A tyrosine on one helix, flanked by leucine and isoleucine, is the landmark of this site on an HPt domain-containing protein from Pedobacter. The binder is a nanobody. Every structure and outcome here is a prediction, with nothing measured.

Target: MPQPNSYTAPEYEYIDLSYIETLSNGDLAFEKEIVEIFIDQILEDLHLLNTNFNEGNFNQLKQSAHYMLPSISILGLENKLKTELEALDTLDAPYKILKKHVHTITMVCQKARKEAISLVHTL

Starting nanobody: DVQLVESGGGLVQPGGSLRLSCAASGRGFMPIAMGWFRQAPGKEREFIGAIIEIRGRIYYALSEKGRFTISRDNSKNTLYLQMNSLRPEDTAVYYCAAPFLDGGTYPRSFYWGQGTLVTVSS

Here is the predicted structure of the unmutated complex.
């Protein structure tokens, strides 16, 4: 059996498929459905996160970050966002730091969503 | 650590029903995705279905739409598989699986239960 001389590593900078691939056991239709769920749900999650931050609802901001954990974890984004999510969970950080974290979460998830859309086209 | 324990298997006649349970235990840990698989003797493991909870909404996929239903009870950290209209071909050991994210190490591991035997026979 020929060894691939370079596997087609995902071009993805943000998403990590190892979680989904292990769960699906090679079922590409299932992987596609999971990725599509992420694509649809992450927009609502980000909207809620940013709305609560912009309105100064910091207890709800913490709750919004908790609600995002399944979406973030499905495609392995927690590796990129651990610091930010932990900071929102404690709410001990100054406003300036929370603002930076909300921005980072938003940017990473938006980029991940674009990658996920690309991935769906290959599945 | 997270431990998965399946239960609810047994002997059932064709056309009957069974409800399988998978209890997840672990410190403050709720799996974001859980799945059911089965393996009949001499066959490869077969995907049955999976469930994902995002913001209180439940999404799932099933290989046997119409006969099987997946659900979860977050208060008990338990995943369920309701199987109706069972056929002899459904005879297998049924396993649940959940991803293990503790420690953040890459690649991620999955936890698998010990399995519960379902026998469909007259």

Numbering runs sequentially along each chain, without an antibody scheme. That tyrosine is target Y19, initially contacted by CDR3 residues P99, R108 and F110, while CDR2 lies against target F30, I34, I37 and Q41. Every swap is in the binder and is judged against the current lead.

Round 1 tries A33P+R55Y, and predicted binding is about unchanged. In CDR1, A33 only grazes target Y19 and L23, while CDR2's R55 pairs with target D45 and rests on Y67. Tyrosine cannot keep that salt bridge, but the variant's placement is too uncertain to interpret. The start remains the current lead.

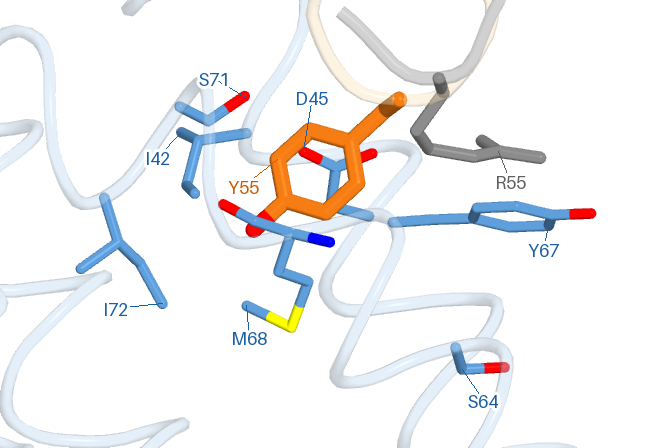
R55Y overlaid on the earlier pose near target D45 and Y67, with the old side chain gray, the new one orange and target residues blue. These views use one predicted model apiece and draw its polar contacts as dashes; some don't hold up in repeat predictions, and the text doesn't count them.

Round 2, I54M in CDR2, is predicted to be tolerated, without a gain. Isoleucine leans on target Q41, and the model cannot reliably place the version with flexible methionine. I54 stays.

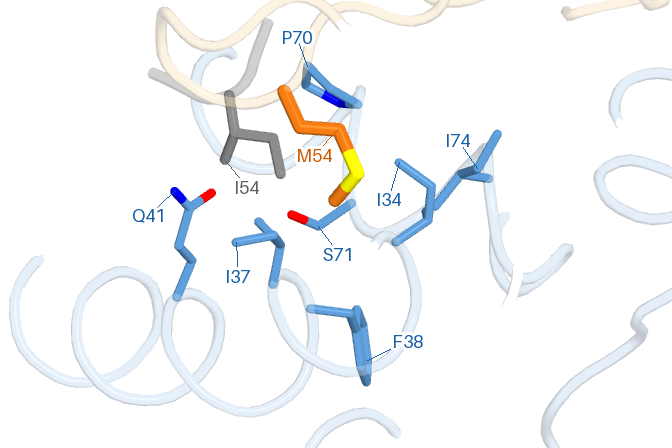
I54M beside target I37, Q41 and P70.

In round 3, I32L leaves the modelled interaction about as strong as before. This CDR1 isoleucine covers target P70 and I74. Leucine has the same size and greasiness, which may explain the tie, though its contacts are unresolved. It is not kept.

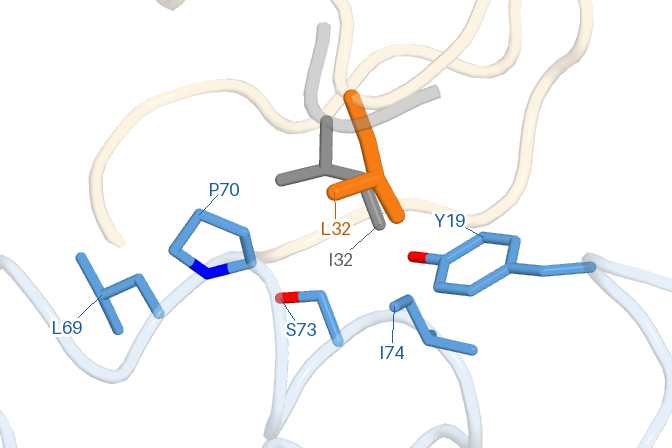
I32L near target P70, S73 and I74.

Round 4 brings P107D in CDR3, and the modelled interface improves. Proline has no consistent partner, whereas aspartate just reaches target K82. Binder L101 also settles against target S73 and E78, while framework F47 leaves target F30. Charge attraction or a loop freed from proline could be responsible. This becomes the current lead.

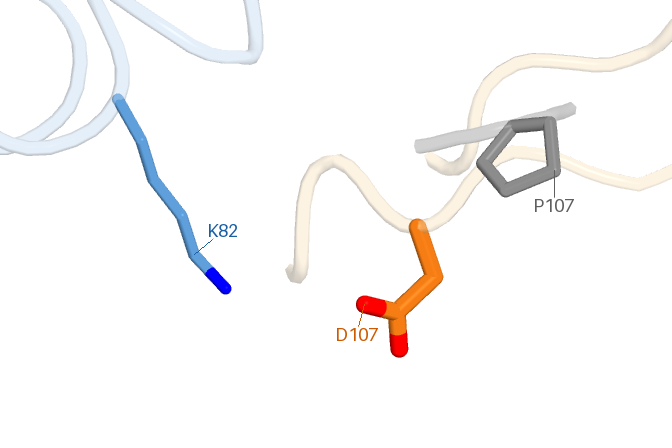
P107D near target K82, with the old binder overlaid on the new pose.

Round 5, F110H, is predicted to impair binding. F110 lies against target T22 in the current lead, and the histidine variant has no dependable placement. A smaller, more polar ring probably suits this largely nonpolar helix face less well, so F110 stays.

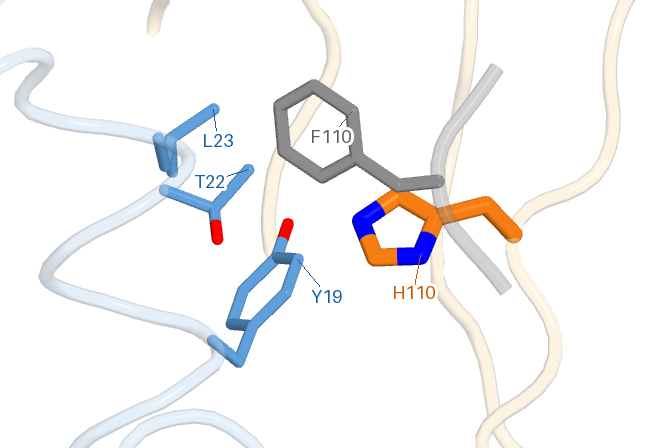
F110H beside target Y19, T22 and L23.

With R55S+L101Y+S109Y in round 6, the modelled interaction gets weaker. Beforehand, R55 pairs with target D45, L101 contacts target S73 and E78, and S109 brushes target Y19. The swaps remove a charge and add bulk to CDR3, but the resulting geometry is unclear and no single swap can be blamed. All are dropped.

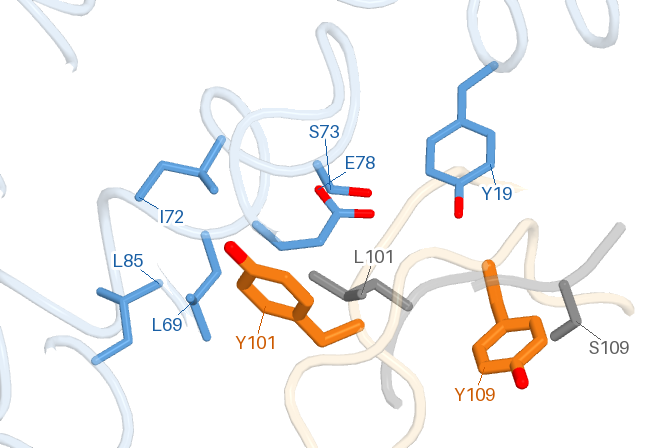
L101Y+S109Y among target Y19, S73 and E78.

Round 7 combines G103L+R108V in CDR3, and the modelled interface improves greatly. Position 103 trades a glancing contact with target D89 for equally faint ones with H66 and L69. Valine keeps arginine's packing on target Y19 and E78 but loses the E78 salt bridge. Elsewhere, binder I32 gains target S73 and binder P99 loses target Y19. These contacts do not explain so large a gain. Both swaps carry forward.

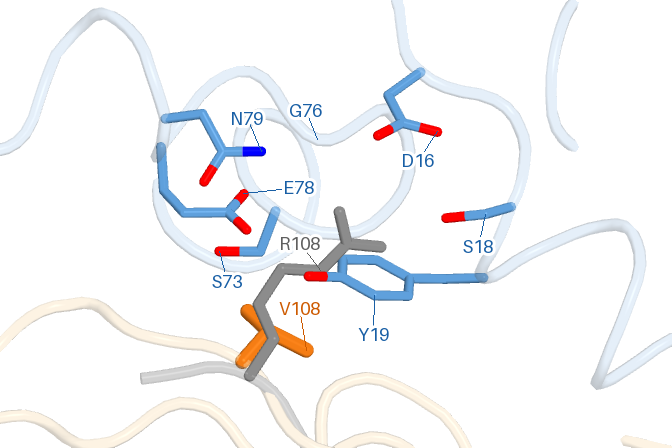
R108V near target D16, Y19 and E78.

Round 8's I32Y is predicted to be damaging. Tyrosine keeps isoleucine's contacts with target S73 and I74, adds P70 and hydrogen-bonds to the S73 backbone. However, binder F47, A50 and Y106 lose target S24, L23 and K82, respectively. The larger ring may shift the whole nanobody, so a richer local contact can mislead. I32 is retained.

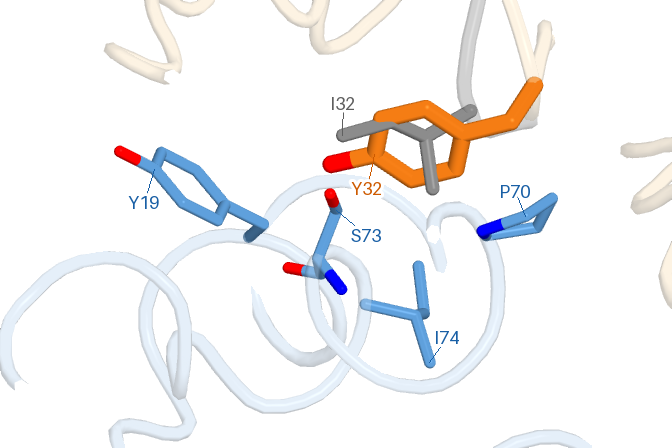
I32Y against target P70, S73 and I74.

In round 9, Y106L+V108K, the modelled interface deteriorates sharply. CDR3's Y106 spans target L69, K82, L85 and E86, whereas leucine reaches only K82. K108 keeps valine's packing and adds a salt bridge to target E78. Losing the broad aromatic surface is a plausible cause, though the swaps are not tested separately. Neither is kept.

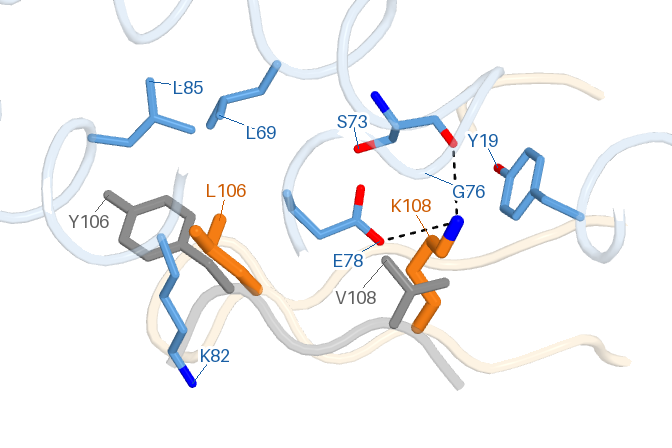
Y106L+V108K with target Y19, L69, E78, K82 and L85.

Round 10 tests I52R, and the modelled interaction gets much weaker. I52 in CDR2 nestles against target I34 and I74. The arginine variant cannot be positioned with confidence, but a long, charged side chain would presumably be costly to bury between those isoleucines. The current lead stands.

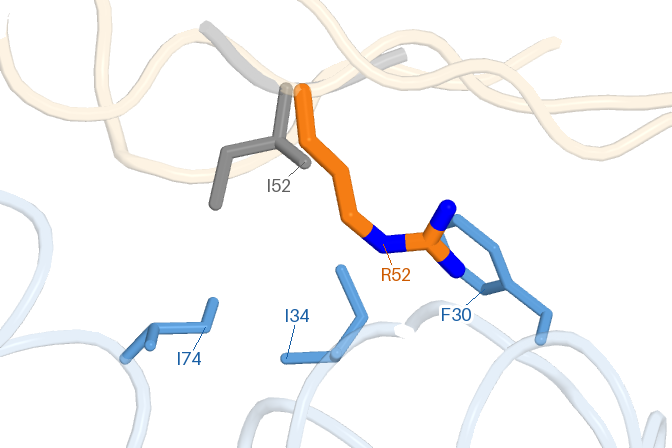
I52R overlaid on the earlier pose near target F30, I34 and I74.

Round 11, I54L, makes little difference to predicted binding. Leucine keeps target I37 and exchanges Q41 for P70 and S71. Together with the methionine result, this suggests that several medium-sized hydrophobic residues fit here. I54 remains.

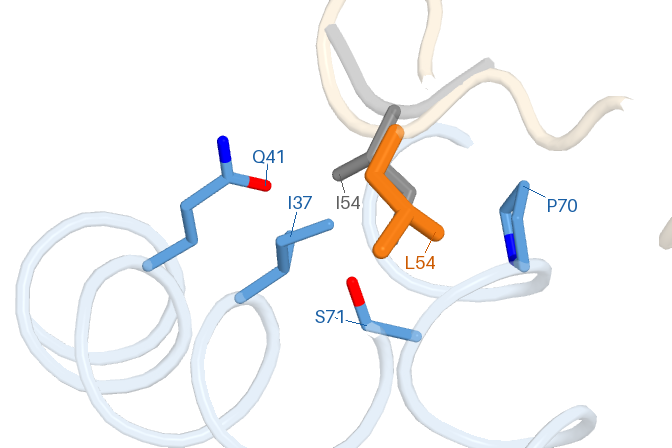
I54L among target I37, Q41, P70 and S71.

P99F, in round 12, is predicted to improve binding substantially. Proline by now has no stable contact, while phenylalanine lies across target Y19, T22 and L23, apparently covering nonpolar surface that proline cannot reach. Binder I32, E53 and I54 also gain target P70, although binder I52 loses target I74 and the R55 salt bridge to target D45 disappears. F99 joins the current lead.

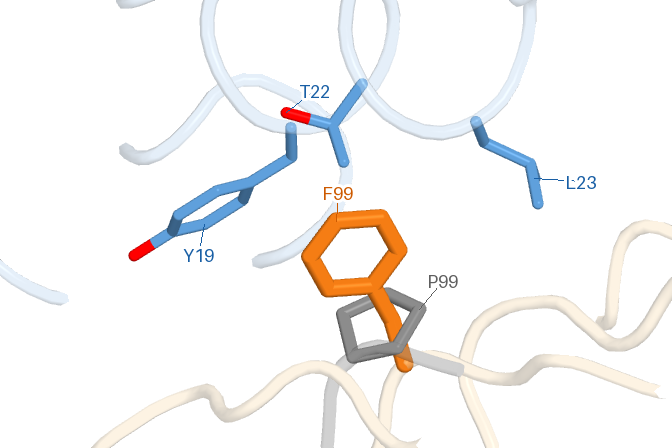
P99F beside target Y19, T22 and L23.

Round 13 makes I32V+R57H+V108R, and the modelled interaction gets stronger. V32 holds target S73 and I74 but releases P70. In CDR2, H57 replaces a salt bridge to target E33 with a hydrogen bond and still touches I37. R108 keeps valine's packing and adds salt bridges to target D16 and E78, plus hydrogen bonds to Y19 and the S73 backbone. Meanwhile, binder F99 loses target T22 and L23. Arginine looks well matched to this acidic edge, but it cannot take sole credit, especially since its removal was part of round 7's gain. All three swaps are kept.

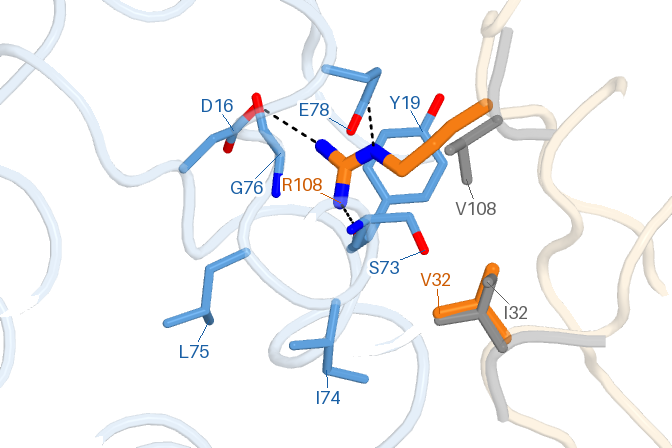
V108R+I32V near target D16, Y19, S73, I74 and E78.

Round 14, Y59I+F99W+F110E, is predicted to be severely damaging. In CDR2, I59 loses tyrosine's hydrogen bond to target D27 and shifts toward I34 and I37. W99 keeps target Y19 but trades I20 and I74 for T22 and L23. E110 makes no lasting contact where phenylalanine covers target P4, Y19, T22 and L23, and framework F37 loses target L23, S24 and N25. A charge at 110 is a reasonable suspect given F110H, but the other swaps may contribute. None carries forward.

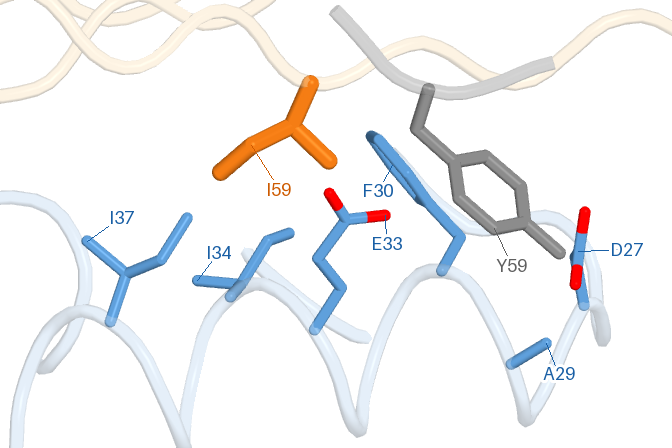
Y59I among target D27, F30, E33, I34 and I37.

Round 15 tries Y59F, and the modelled interface holds about level. The ring still contacts target A29, F30 and E33 but loses D27, suggesting that the hydroxyl's hydrogen bond adds little. Y59 stays.

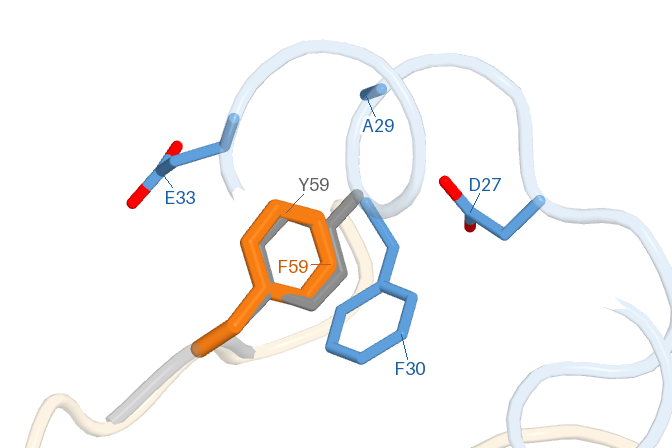
Y59F beside target D27, A29, F30 and E33.

The best design overall is round 13's, which differs from the start by I32V+R57H+P99F+G103L+P107D. Its interface is modelled with confidence, and its predicted binding is far better than the start's.

Final nanobody: DVQLVESGGGLVQPGGSLRLSCAASGRGFMPVAMGWFRQAPGKEREFIGAIIEIRGHIYYALSEKGRFTISRDNSKNTLYLQMNSLRPEDTAVYYCAAFFLDLGTYDRSFYWGQGTLVTVSS

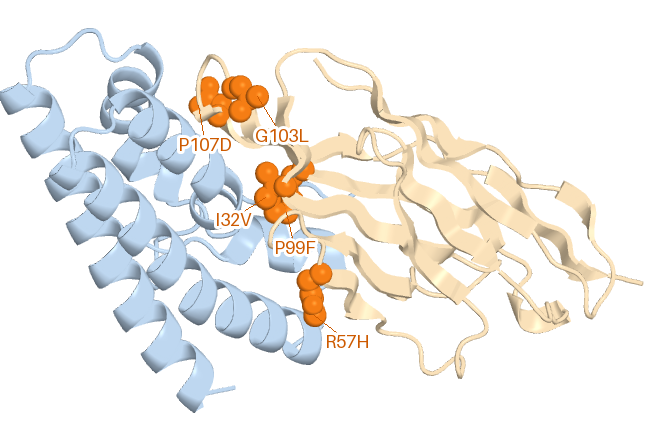
The final complex, with the target pale blue, the binder pale orange and side chains that differ from the start as orange spheres.

For this target, the predictions favor broad hydrophobic coverage with complementary charges at the edges. In CDR3, that means phenylalanines at 99 and 110 around target Y19, and probably a tyrosine at 106 across target L69, K82 and L85. In CDR2, they favor isoleucine at 52 against target I34 and I74, a medium hydrophobic residue at 54 and probably an aromatic ring at 59 over target F30. Framework F37 and F47 cover target L23 and S24, and position 32 suits a modest aliphatic side chain.

At the rim, binder D107 ends up paired with target K82, and binder R108 with target D16 and E78, although valine at 108 also features in well-ranked designs. The predictions argue against arginine at 52, polar or charged residues at 110, a bulky ring at 32, and counting on an extra salt bridge or hydrogen bond to repay lost packing.